# Designing a nanobody against an AbrB/MazE/SpoVT family domain

How can one small protein surface complement greasy side chains, positive charges and exposed backbone all at once? That is the problem posed by this site on the AbrB/MazE/SpoVT family DNA-binding domain-containing protein of Salipaludibacillus agaradhaerens, where isoleucine, leucine and proline lie among lysines, histidines and an arginine. All structures and binding effects below are computed, and none is measured.

Target sequence: MENAHHLTLINTHLTCTFSRHQTVRLPYELRKKLPFLQRESVSVIFGDNQHEIKIVRPGPESYHNEMSVNKNGTIRIPSEIKKFMSIKEGDVLSIFLFHNHEGLVLYRC

Starting nanobody: EVQLVESGGGLVQAGGSLRLSCVASGIKGNHRHRAWYRQPPGNERDWVATIEKHNTGLADSVKGRFTVSRDNAKNTLYLQMNSLEPEDTATYYCWDMSSVIWGQGTLVTVSS

In silico complex, binder last:
């Protein structure tokens, strides 16, 4: 946790990996116990800096960033976010949970 | 193999109060991240409240009316629900970071 905004996040101690298909696969443990991840889609938006991606419950302010969640928990990362973070295949992302359980932050160290 | 057992639900008139309990059994440990969800009839489960160490959070729809608390010695999570409204009618479930299994929940019905 490198700055104040992480003080409102819960460390899940889980990770995911950025694939060659520009996707991440969320761990089954999170998908099974977090209802917002059991929807057919989520919104994938910029984090607060170049080290973060936010995955949130779709809403009026984020519906244009809506991505399908495949059956195995795979979510495509928009190319603009990939470029902004300079993220590449094999990068490991730590998973943090919003205090209100309606979003995740994926953090690349 | 953490098992979560909710209780305290029932039928109550609008404006009334109920206190829900959730006992966690099985694996002992620090249950630092605990929460309540509710599932209204025919709808998805929605987040209601979180308790983490010394911090609590409540959904906007229940702020000022509900309070979340816990008794770690009894592995029990509580939800105090005051000024109940018909919209609060739902099956209430507790949630624990260390469990991937939902309990059966406890039904709260608020009549007008």
């Amino acid at each position: 946790m490198e700055n104040a905004h992480h003080l409102t996040l819960i460390n899940t101690h889980l990770t995911c990996t950025f694939s060659r298909h520009q996707t991440v696969r969320l761990p089954y443990e999170l998908r099974k116990k977090l209802p917002f991840l059991q929807r057919e889609s989520v919104s994938v938006i910029f984090g607060d800096n170049q080290h973060e991606i936010k995955i949130v419950r779709p809403g009026p302010e984020s519906y244009h960033n809506e991505m399908s969640v495949n059956k195995n928990g795979t979510i495509r990362i928009p190319s603009e976010i990939k470029k902004f973070m300079s993220i590449k295949e094999g990068d490991v992302l730590s998973i943090f949970l919003f205090h209100n359980h309606e979003g995740l932050v994926l953090y690349r160290c | 193999e953490v098992q979560l057992v909710e209780s305290g639900g029932g039928l109550v008139q609008a404006g009334g109060s109920l206190r829900l309990s959730c006992v966690a059994s099985g694996i002992k440990g620090n249950h630092r991240h605990r929460a309540w969800y509710r599932q209204p009839p025919g709808n998805e489960r929605d987040w209601v409240a979180t308790i983490e160490k010394h911090n609590t959070g409540l959904a906007d729809s229940v702020k000022g009316r509900f309070t979340v608390s816990r008794d770690n010695a009894k592995n029990t999570l509580y939800l105090q629900m005051n000024s109940l409204e018909p919209e609060d009618t739902a099956t209430y479930y507790c949630w624990d970071m260390s469990s991937v299994i939902w309990g059966q929940g406890t039904l709260v019905t608020v009549s007008s």

Residues are numbered sequentially along each chain, without an antibody numbering scheme. Substitutions are always in the binder, whose three variable loops are CDR1, CDR2 and CDR3. Each trial is compared with the parent, the best design so far.

## Trial 1

Problem: The claim is that T to R at position 56 leaves predicted binding about equal to the parent's. True or false?

Solution: True, about equal. In CDR2, T56 only grazes target H99, and arginine finds no lasting partner. Little seems lost or gained, and the parent stays.

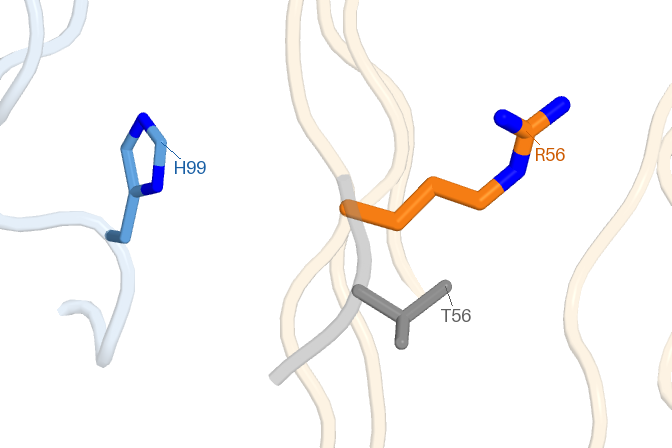
T to R at position 56 near target H99, with the old side chain gray, the new one orange and target residues blue. Throughout, dashed lines are the polar contacts of just the one model drawn; the text goes by what most predictions agree on, which may be fewer bonds.

## Trial 2

Problem: True or false: T to P at position 50 changes predicted binding very little.

Solution: False; predicted binding deteriorates sharply. T50 in CDR2 rests against target H99 and hydrogen-bonds to its backbone, whereas the variant has no reliable placement on the target. Proline cannot donate a hydrogen bond and may also distort the binder's backbone. T50 stays.

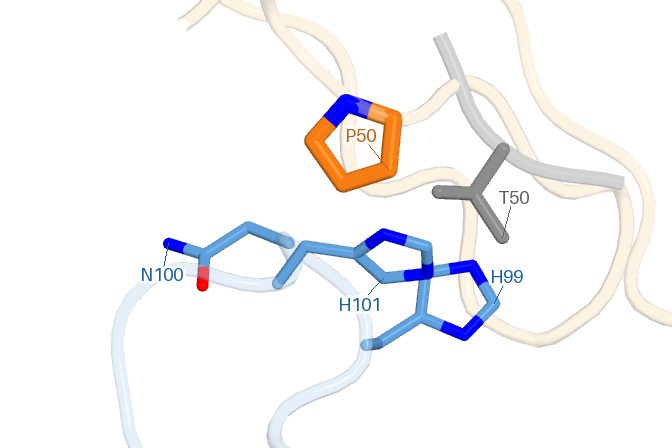
T to P at position 50, overlaid on the parent's pose, with target H99, N100 and H101.

## Trial 3

Problem: Rate W to D at position 95 as positive, negative or null for predicted affinity.

Solution: Strongly negative, most likely. W95 in CDR3 lies against target K33, L34 and H101 and hydrogen-bonds to the K33 backbone. With aspartate, no convincing complex emerges. A small charged group probably replaces neither the ring's broad surface nor its hydrogen-bond donor, so W95 stays.

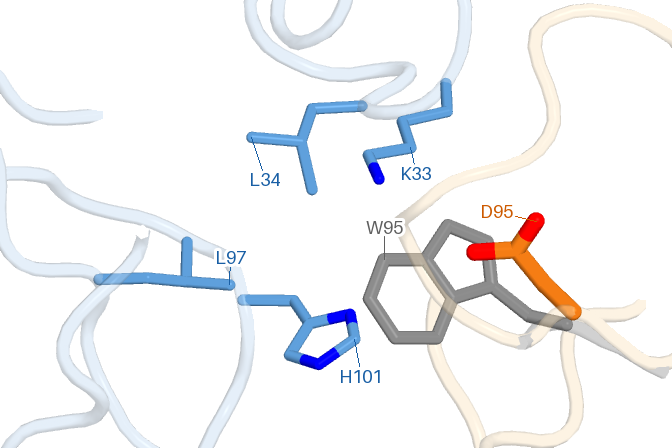
W to D at position 95, overlaid on the parent's pose, with target K33, L34, L97 and H101.

## Trial 4

Problem: Would the variant with V to L at position 100 be expected to bind less well than the parent?

Solution: Yes, far less well in the model. V100 in CDR3 only brushes target K32, yet leucine leaves the binding position uncertain. So slight a contact does not explain the loss. Valine is retained.

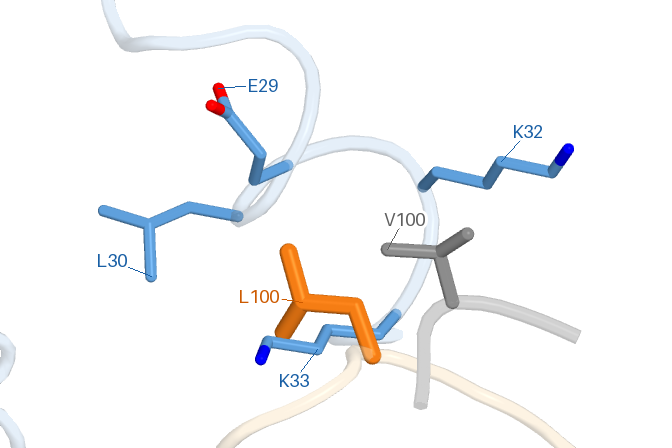
V to L at position 100, overlaid on the parent's pose, with target E29, L30, K32 and K33.

## Trial 5

Problem: Do H to S at position 33, E to Y at position 52 and T to Y at position 56 together make a weaker predicted binder?

Solution: Not weaker; the prediction is stronger, in fact. In CDR1, S33 keeps the histidine's contact with target I10. In CDR2, E52 only skims target I10 and H99, whereas Y52 packs against I10 and hydrogen-bonds to the target's N11 backbone. Y56 has no persistent contact. Elsewhere, binder S99 gains a backbone hydrogen bond to target K33, and binder W102 settles against that lysine.

A ring with a polar tip plausibly suits this strand, but the trial cannot apportion credit. All three substitutions enter the new parent.

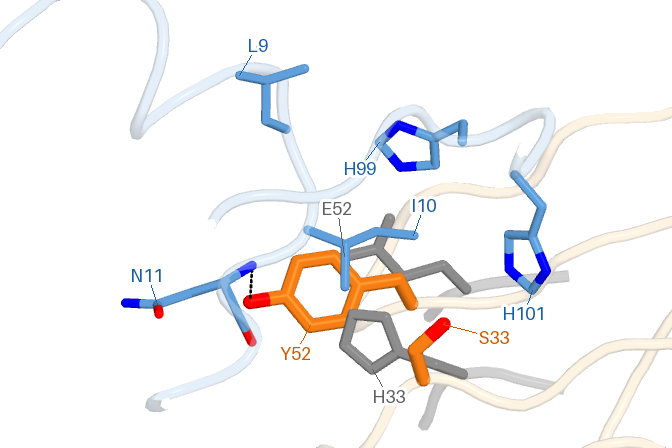
E to Y at position 52 and H to S at position 33, with target L9, I10, N11, H99 and H101.

## Trial 6

Problem: The claim is that Y to I at position 52 leaves predicted binding about equal to the parent's. True or false?

Solution: False; the variant is predicted to bind far worse and has no dependable pose. Isoleucine is hydrophobic, but it probably lacks the reach to cover target I10 as tyrosine does, and it has no hydroxyl for the N11 backbone. Y52 stays.

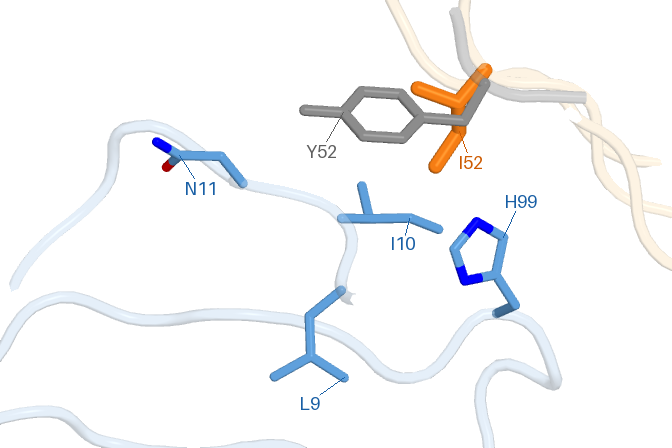
Y to I at position 52, overlaid on the parent's pose, with target L9, I10, N11 and H99.

## Trial 7

Problem: True or false: V to A at position 100 changes predicted binding very little.

Solution: False; predicted binding falls steeply. In this parent V100 packs against target K32, and with alanine the complex is poorly defined. Since both a larger and a smaller side chain fare badly, valine's particular shape may matter, perhaps by supporting CDR3. It stays.

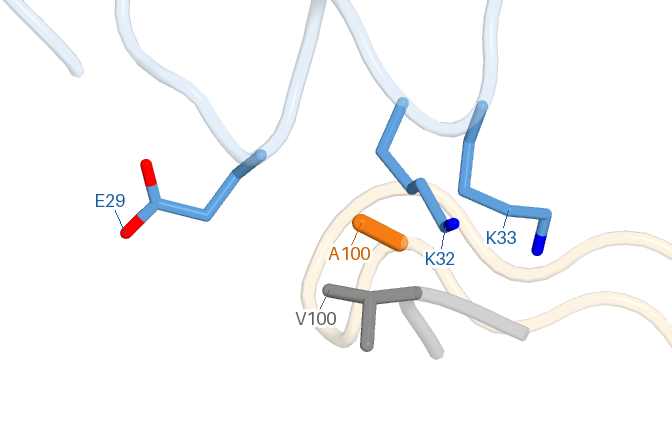
V to A at position 100, overlaid on the parent's pose, with target E29, K32 and K33.

## Trial 8

Problem: Rate S to G at position 33 as positive, negative or null for predicted affinity.

Solution: Very negative, most likely. S33 touches target I10, while the glycine variant finds no clear placement. Histidine and serine both make this contact, so removing the side chain may leave a gap or loosen CDR1. S33 is kept.

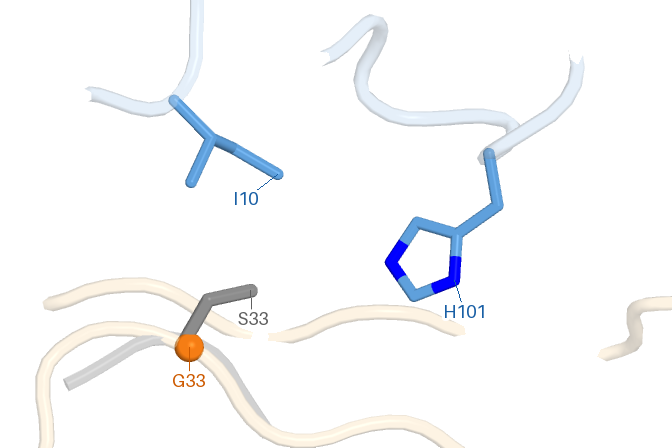
S to G at position 33, overlaid on the parent's pose, with target I10 and H101.

## Trial 9

Problem: Would Y to I at position 52, N to L at position 55 and V to N at position 100 together be expected to weaken binding?

Solution: Yes, greatly, and the modelled pose becomes unreliable. The substitutions remove Y52's hold on target I10 and N11, N55's glancing CDR2 contact with target H99, and V100's packing against target K32. Isoleucine at 52 is damaging alone, so the other two cannot be judged. None is kept.

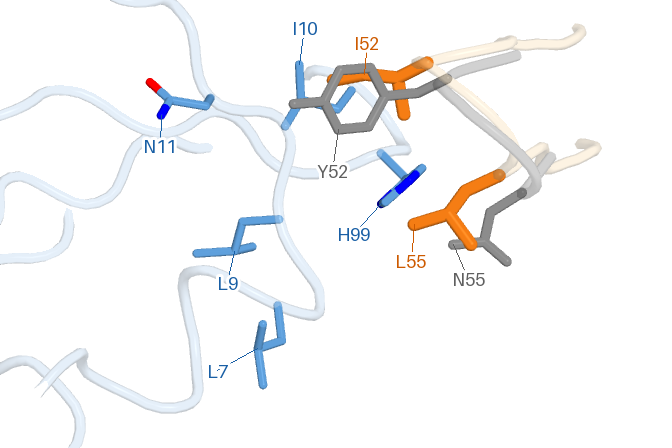
Y to I at position 52 and N to L at position 55, overlaid on the parent's pose, with target L7, L9, I10, N11 and H99.

## Trial 10

Problem: Do T to V at position 50, Y to E at position 52 and M to V at position 97 together make a weaker predicted binder?

Solution: Yes, a much weaker one in the model, with no trustworthy pose. Valine lacks the hydroxyl T50 offers the target's H99 backbone, glutamate removes the ring beside target I10, and valine shortens M97, a CDR3 residue resting on target T12. Any of these could contribute, and the parent stays.

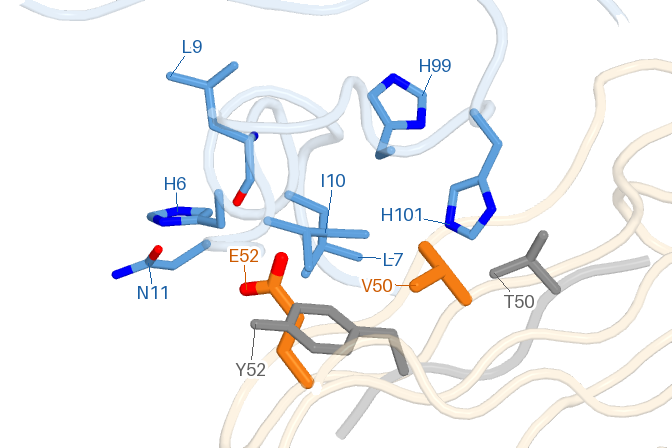
Y to E at position 52 and T to V at position 50, with target L9, I10, N11, H99 and H101.

## Trial 11

Problem: The claim is that V to D at position 100 leaves predicted binding about equal to the parent's. True or false?

Solution: False; predicted binding is far worse. Aspartate might seem a natural partner for target K32, which V100 touches, but no credible complex forms. As with leucine and alanine, losing valine's shape may be the trouble. V100 stays.

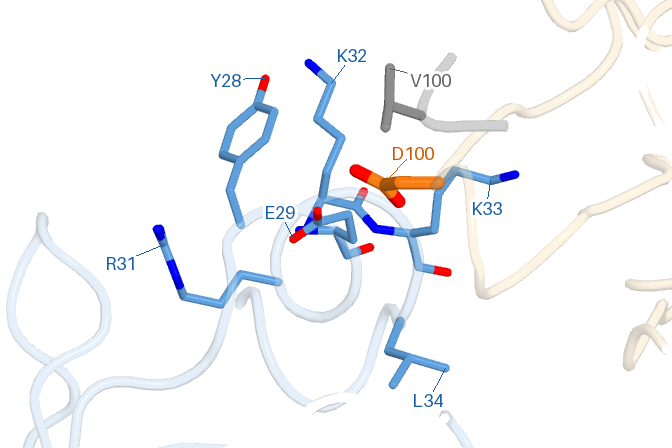
V to D at position 100, overlaid on the parent's pose, with target E29, R31, K32 and K33.

## Trial 12

Problem: True or false: Y to R at position 52 changes predicted binding very little.

Solution: False; predicted binding deteriorates badly, and the pose is unresolved. Arginine has length and hydrogen-bond donors, but a flexible charged chain probably cannot reproduce tyrosine's fit against target I10 and the N11 backbone. Y52 remains.

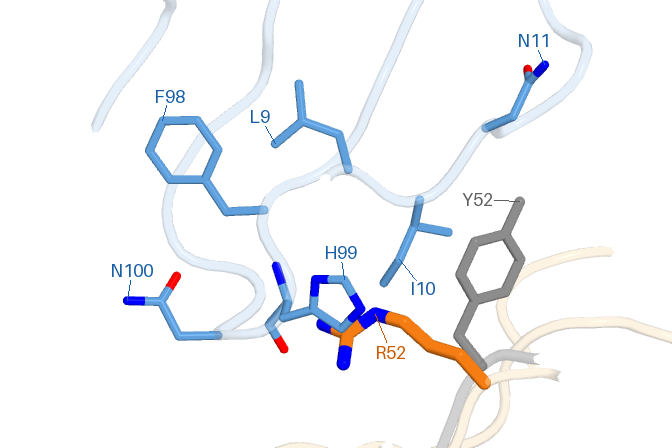
Y to R at position 52, overlaid on the parent's pose, with target L9, I10, N11 and H99.

## Trial 13

Problem: Rate the combination of A to Y at position 35, W to E at position 95 and D to W at position 96 as positive, negative or null for predicted affinity.

Solution: Heavily negative, most likely, with no well-defined complex. A35 in CDR1 and D96 in CDR3 only graze target H101 and K33 respectively, and their bulky replacements may crowd the interface. Losing W95's packing and hydrogen bond could suffice, as trial 3 suggests, but no substitution is isolated here. All are dropped.

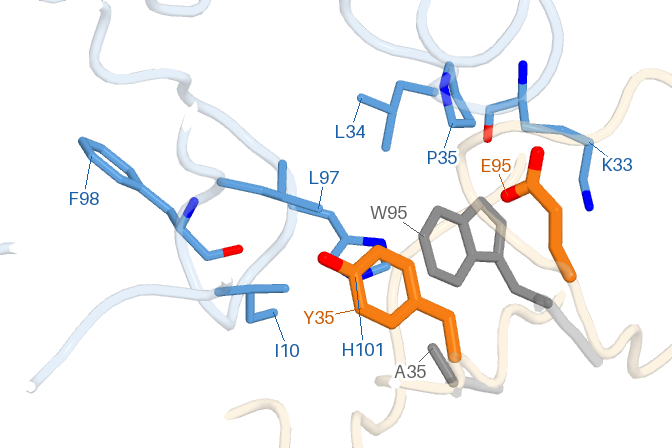
W to E at position 95 and A to Y at position 35, overlaid on the parent's pose, with target I10, K33, L34, P35 and H101.

## Trial 14

Problem: Would the variant with I to D at position 101 be expected to bind less well than the parent?

Solution: No, it is expected to bind better. I101 in CDR3 scarcely reaches target K33, whereas D101 forms a salt bridge with target K32. Trading a little-used hydrophobic group for a charge pair probably explains the gain. Compared with trial 11, this suggests that an acid's exact placement matters. The variant becomes the parent.

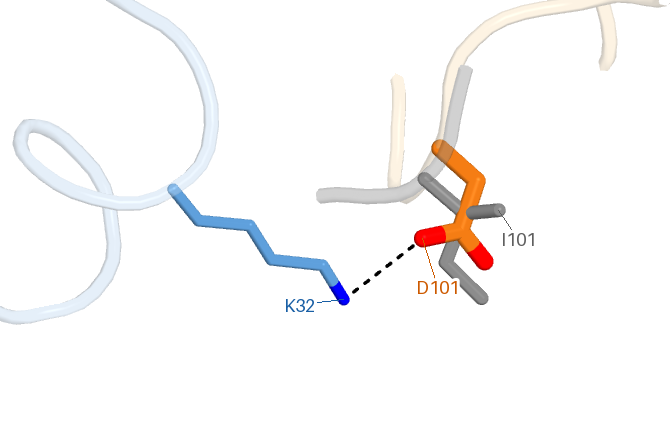
I to D at position 101, with target K32.

## Trial 15

Problem: Does Y to F at position 52 make a weaker predicted binder?

Solution: Yes, a weaker one in the model. In this parent, Y52 contacts target L9, I10 and H99 and hydrogen-bonds to the N11 backbone. F52 keeps only the I10 packing. The loss is milder than with isoleucine or arginine, suggesting that the ring supports the pose while the hydroxyl anchors it further. Y52 stays.

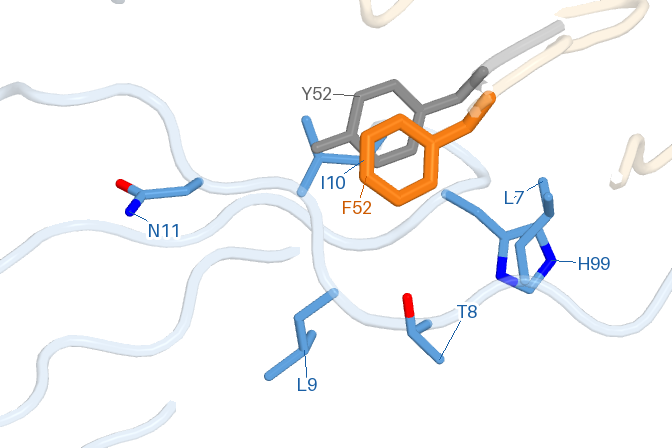
Y to F at position 52, with target L9, I10, N11 and H99.

## Trial 16

Problem: The claim is that G to F at position 57 leaves predicted binding about equal to the parent's. True or false?

Solution: False; the variant is predicted to bind far better. G57 in CDR2 has no stable target contact, whereas F57 packs against target T8 and H99. The ring probably covers unused surface on these two loop residues, extending the interface. F57 is carried forward.

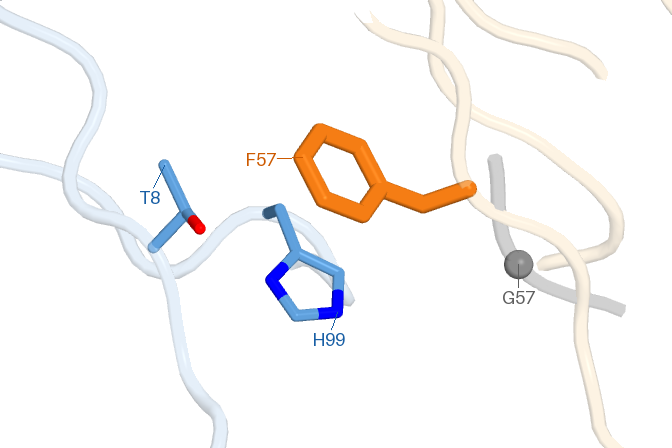
G to F at position 57, with target T8 and H99.

## Trial 17

Problem: True or false: D to E at position 101 changes predicted binding very little.

Solution: True, predicted binding is much the same. Glutamate preserves the salt bridge to target K32 and adds some packing against it. The flexible lysine apparently accommodates either length of acid, and D101 stays.

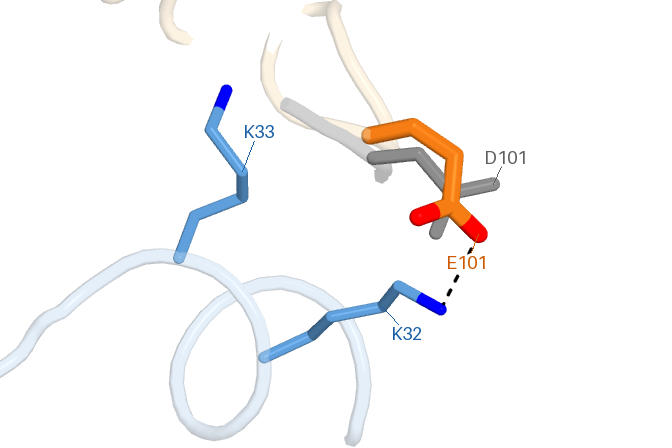
D to E at position 101, with target K32 and K33.

## Trial 18

Problem: Rate the combination of Y to I at position 52, S to D at position 98 and V to N at position 100 as positive, negative or null for predicted affinity.

Solution: Strongly negative, most likely, and the pose is uncertain. Y52's contacts with target I10 and N11 are given up, while S98 and V100 in CDR3 only brush target K33 and K32 respectively. The loss at 52 could account for the result, leaving the others' effects unknown. The parent stays.

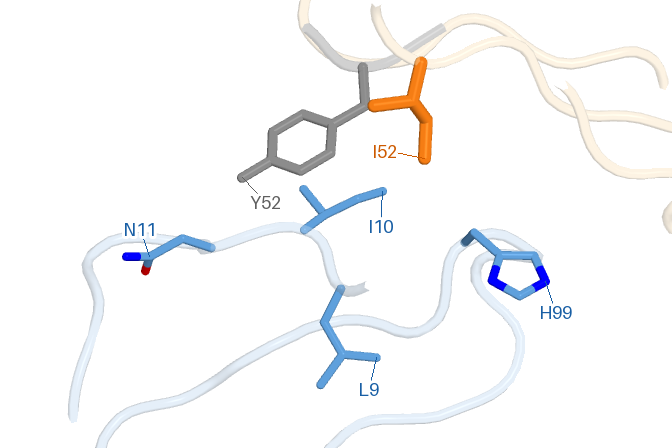
Y to I at position 52, with target L9, I10, N11 and H99.

## Trial 19

Problem: Would the variant with S to P at position 99 be expected to bind less well than the parent?

Solution: No, about as well in the model. S99 in CDR3 makes a backbone hydrogen bond to target K33, whereas P99 instead rests against target E29. The loss and gain may roughly cancel, and S99 is retained.

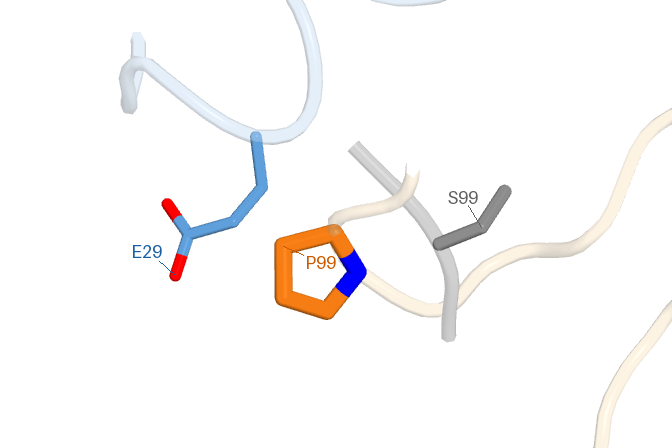
S to P at position 99, with target E29.

## What this target wants from a binder

The best design comes from trial 16 and differs from the start by S33, Y52, Y56, F57 and D101. It is predicted to bind far better than the starting nanobody, with a confidently modelled interface.

Final sequence: EVQLVESGGGLVQAGGSLRLSCVASGIKGNHRSRAWYRQPPGNERDWVATIYKHNYFLADSVKGRFTVSRDNAKNTLYLQMNSLEPEDTATYYCWDMSSVDWGQGTLVTVSS

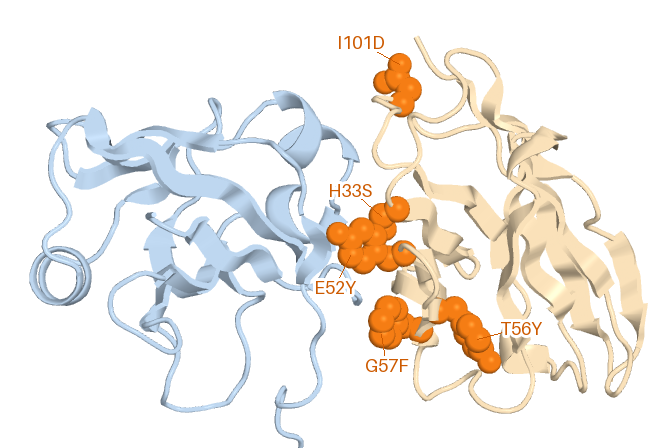
The final complex, with the target pale blue, the binder pale orange and the side chains that differ from the start as orange spheres.

The predictions favor aromatic rings at three binder positions: tyrosine at 52 for target I10 and the N11 backbone, phenylalanine at 57 for target T8 and H99, and tryptophan at 95 for target K33, L34, L97 and H101. They also favor threonine at 50 for the target's H99 backbone, a side chain such as serine at 33 against target I10, valine at 100, and either acid at 101 to pair with target K32.

The modelled interface also uses framework residues that no trial varies. Binder Y37 meets target P35 and H101, binder E44 pairs with target R39, binder W47 lies along target H99 to H101, and binder W102 rests on target P35. In CDR3, M97 and S99 make backbone hydrogen bonds to target K33.

Binder positions 56 and 99 appear to tolerate some change. The predictions argue against glycine at 33, proline at 50, giving up the ring or hydroxyl at 52, an acid at 95, and replacing V100, even with a similar hydrophobic residue.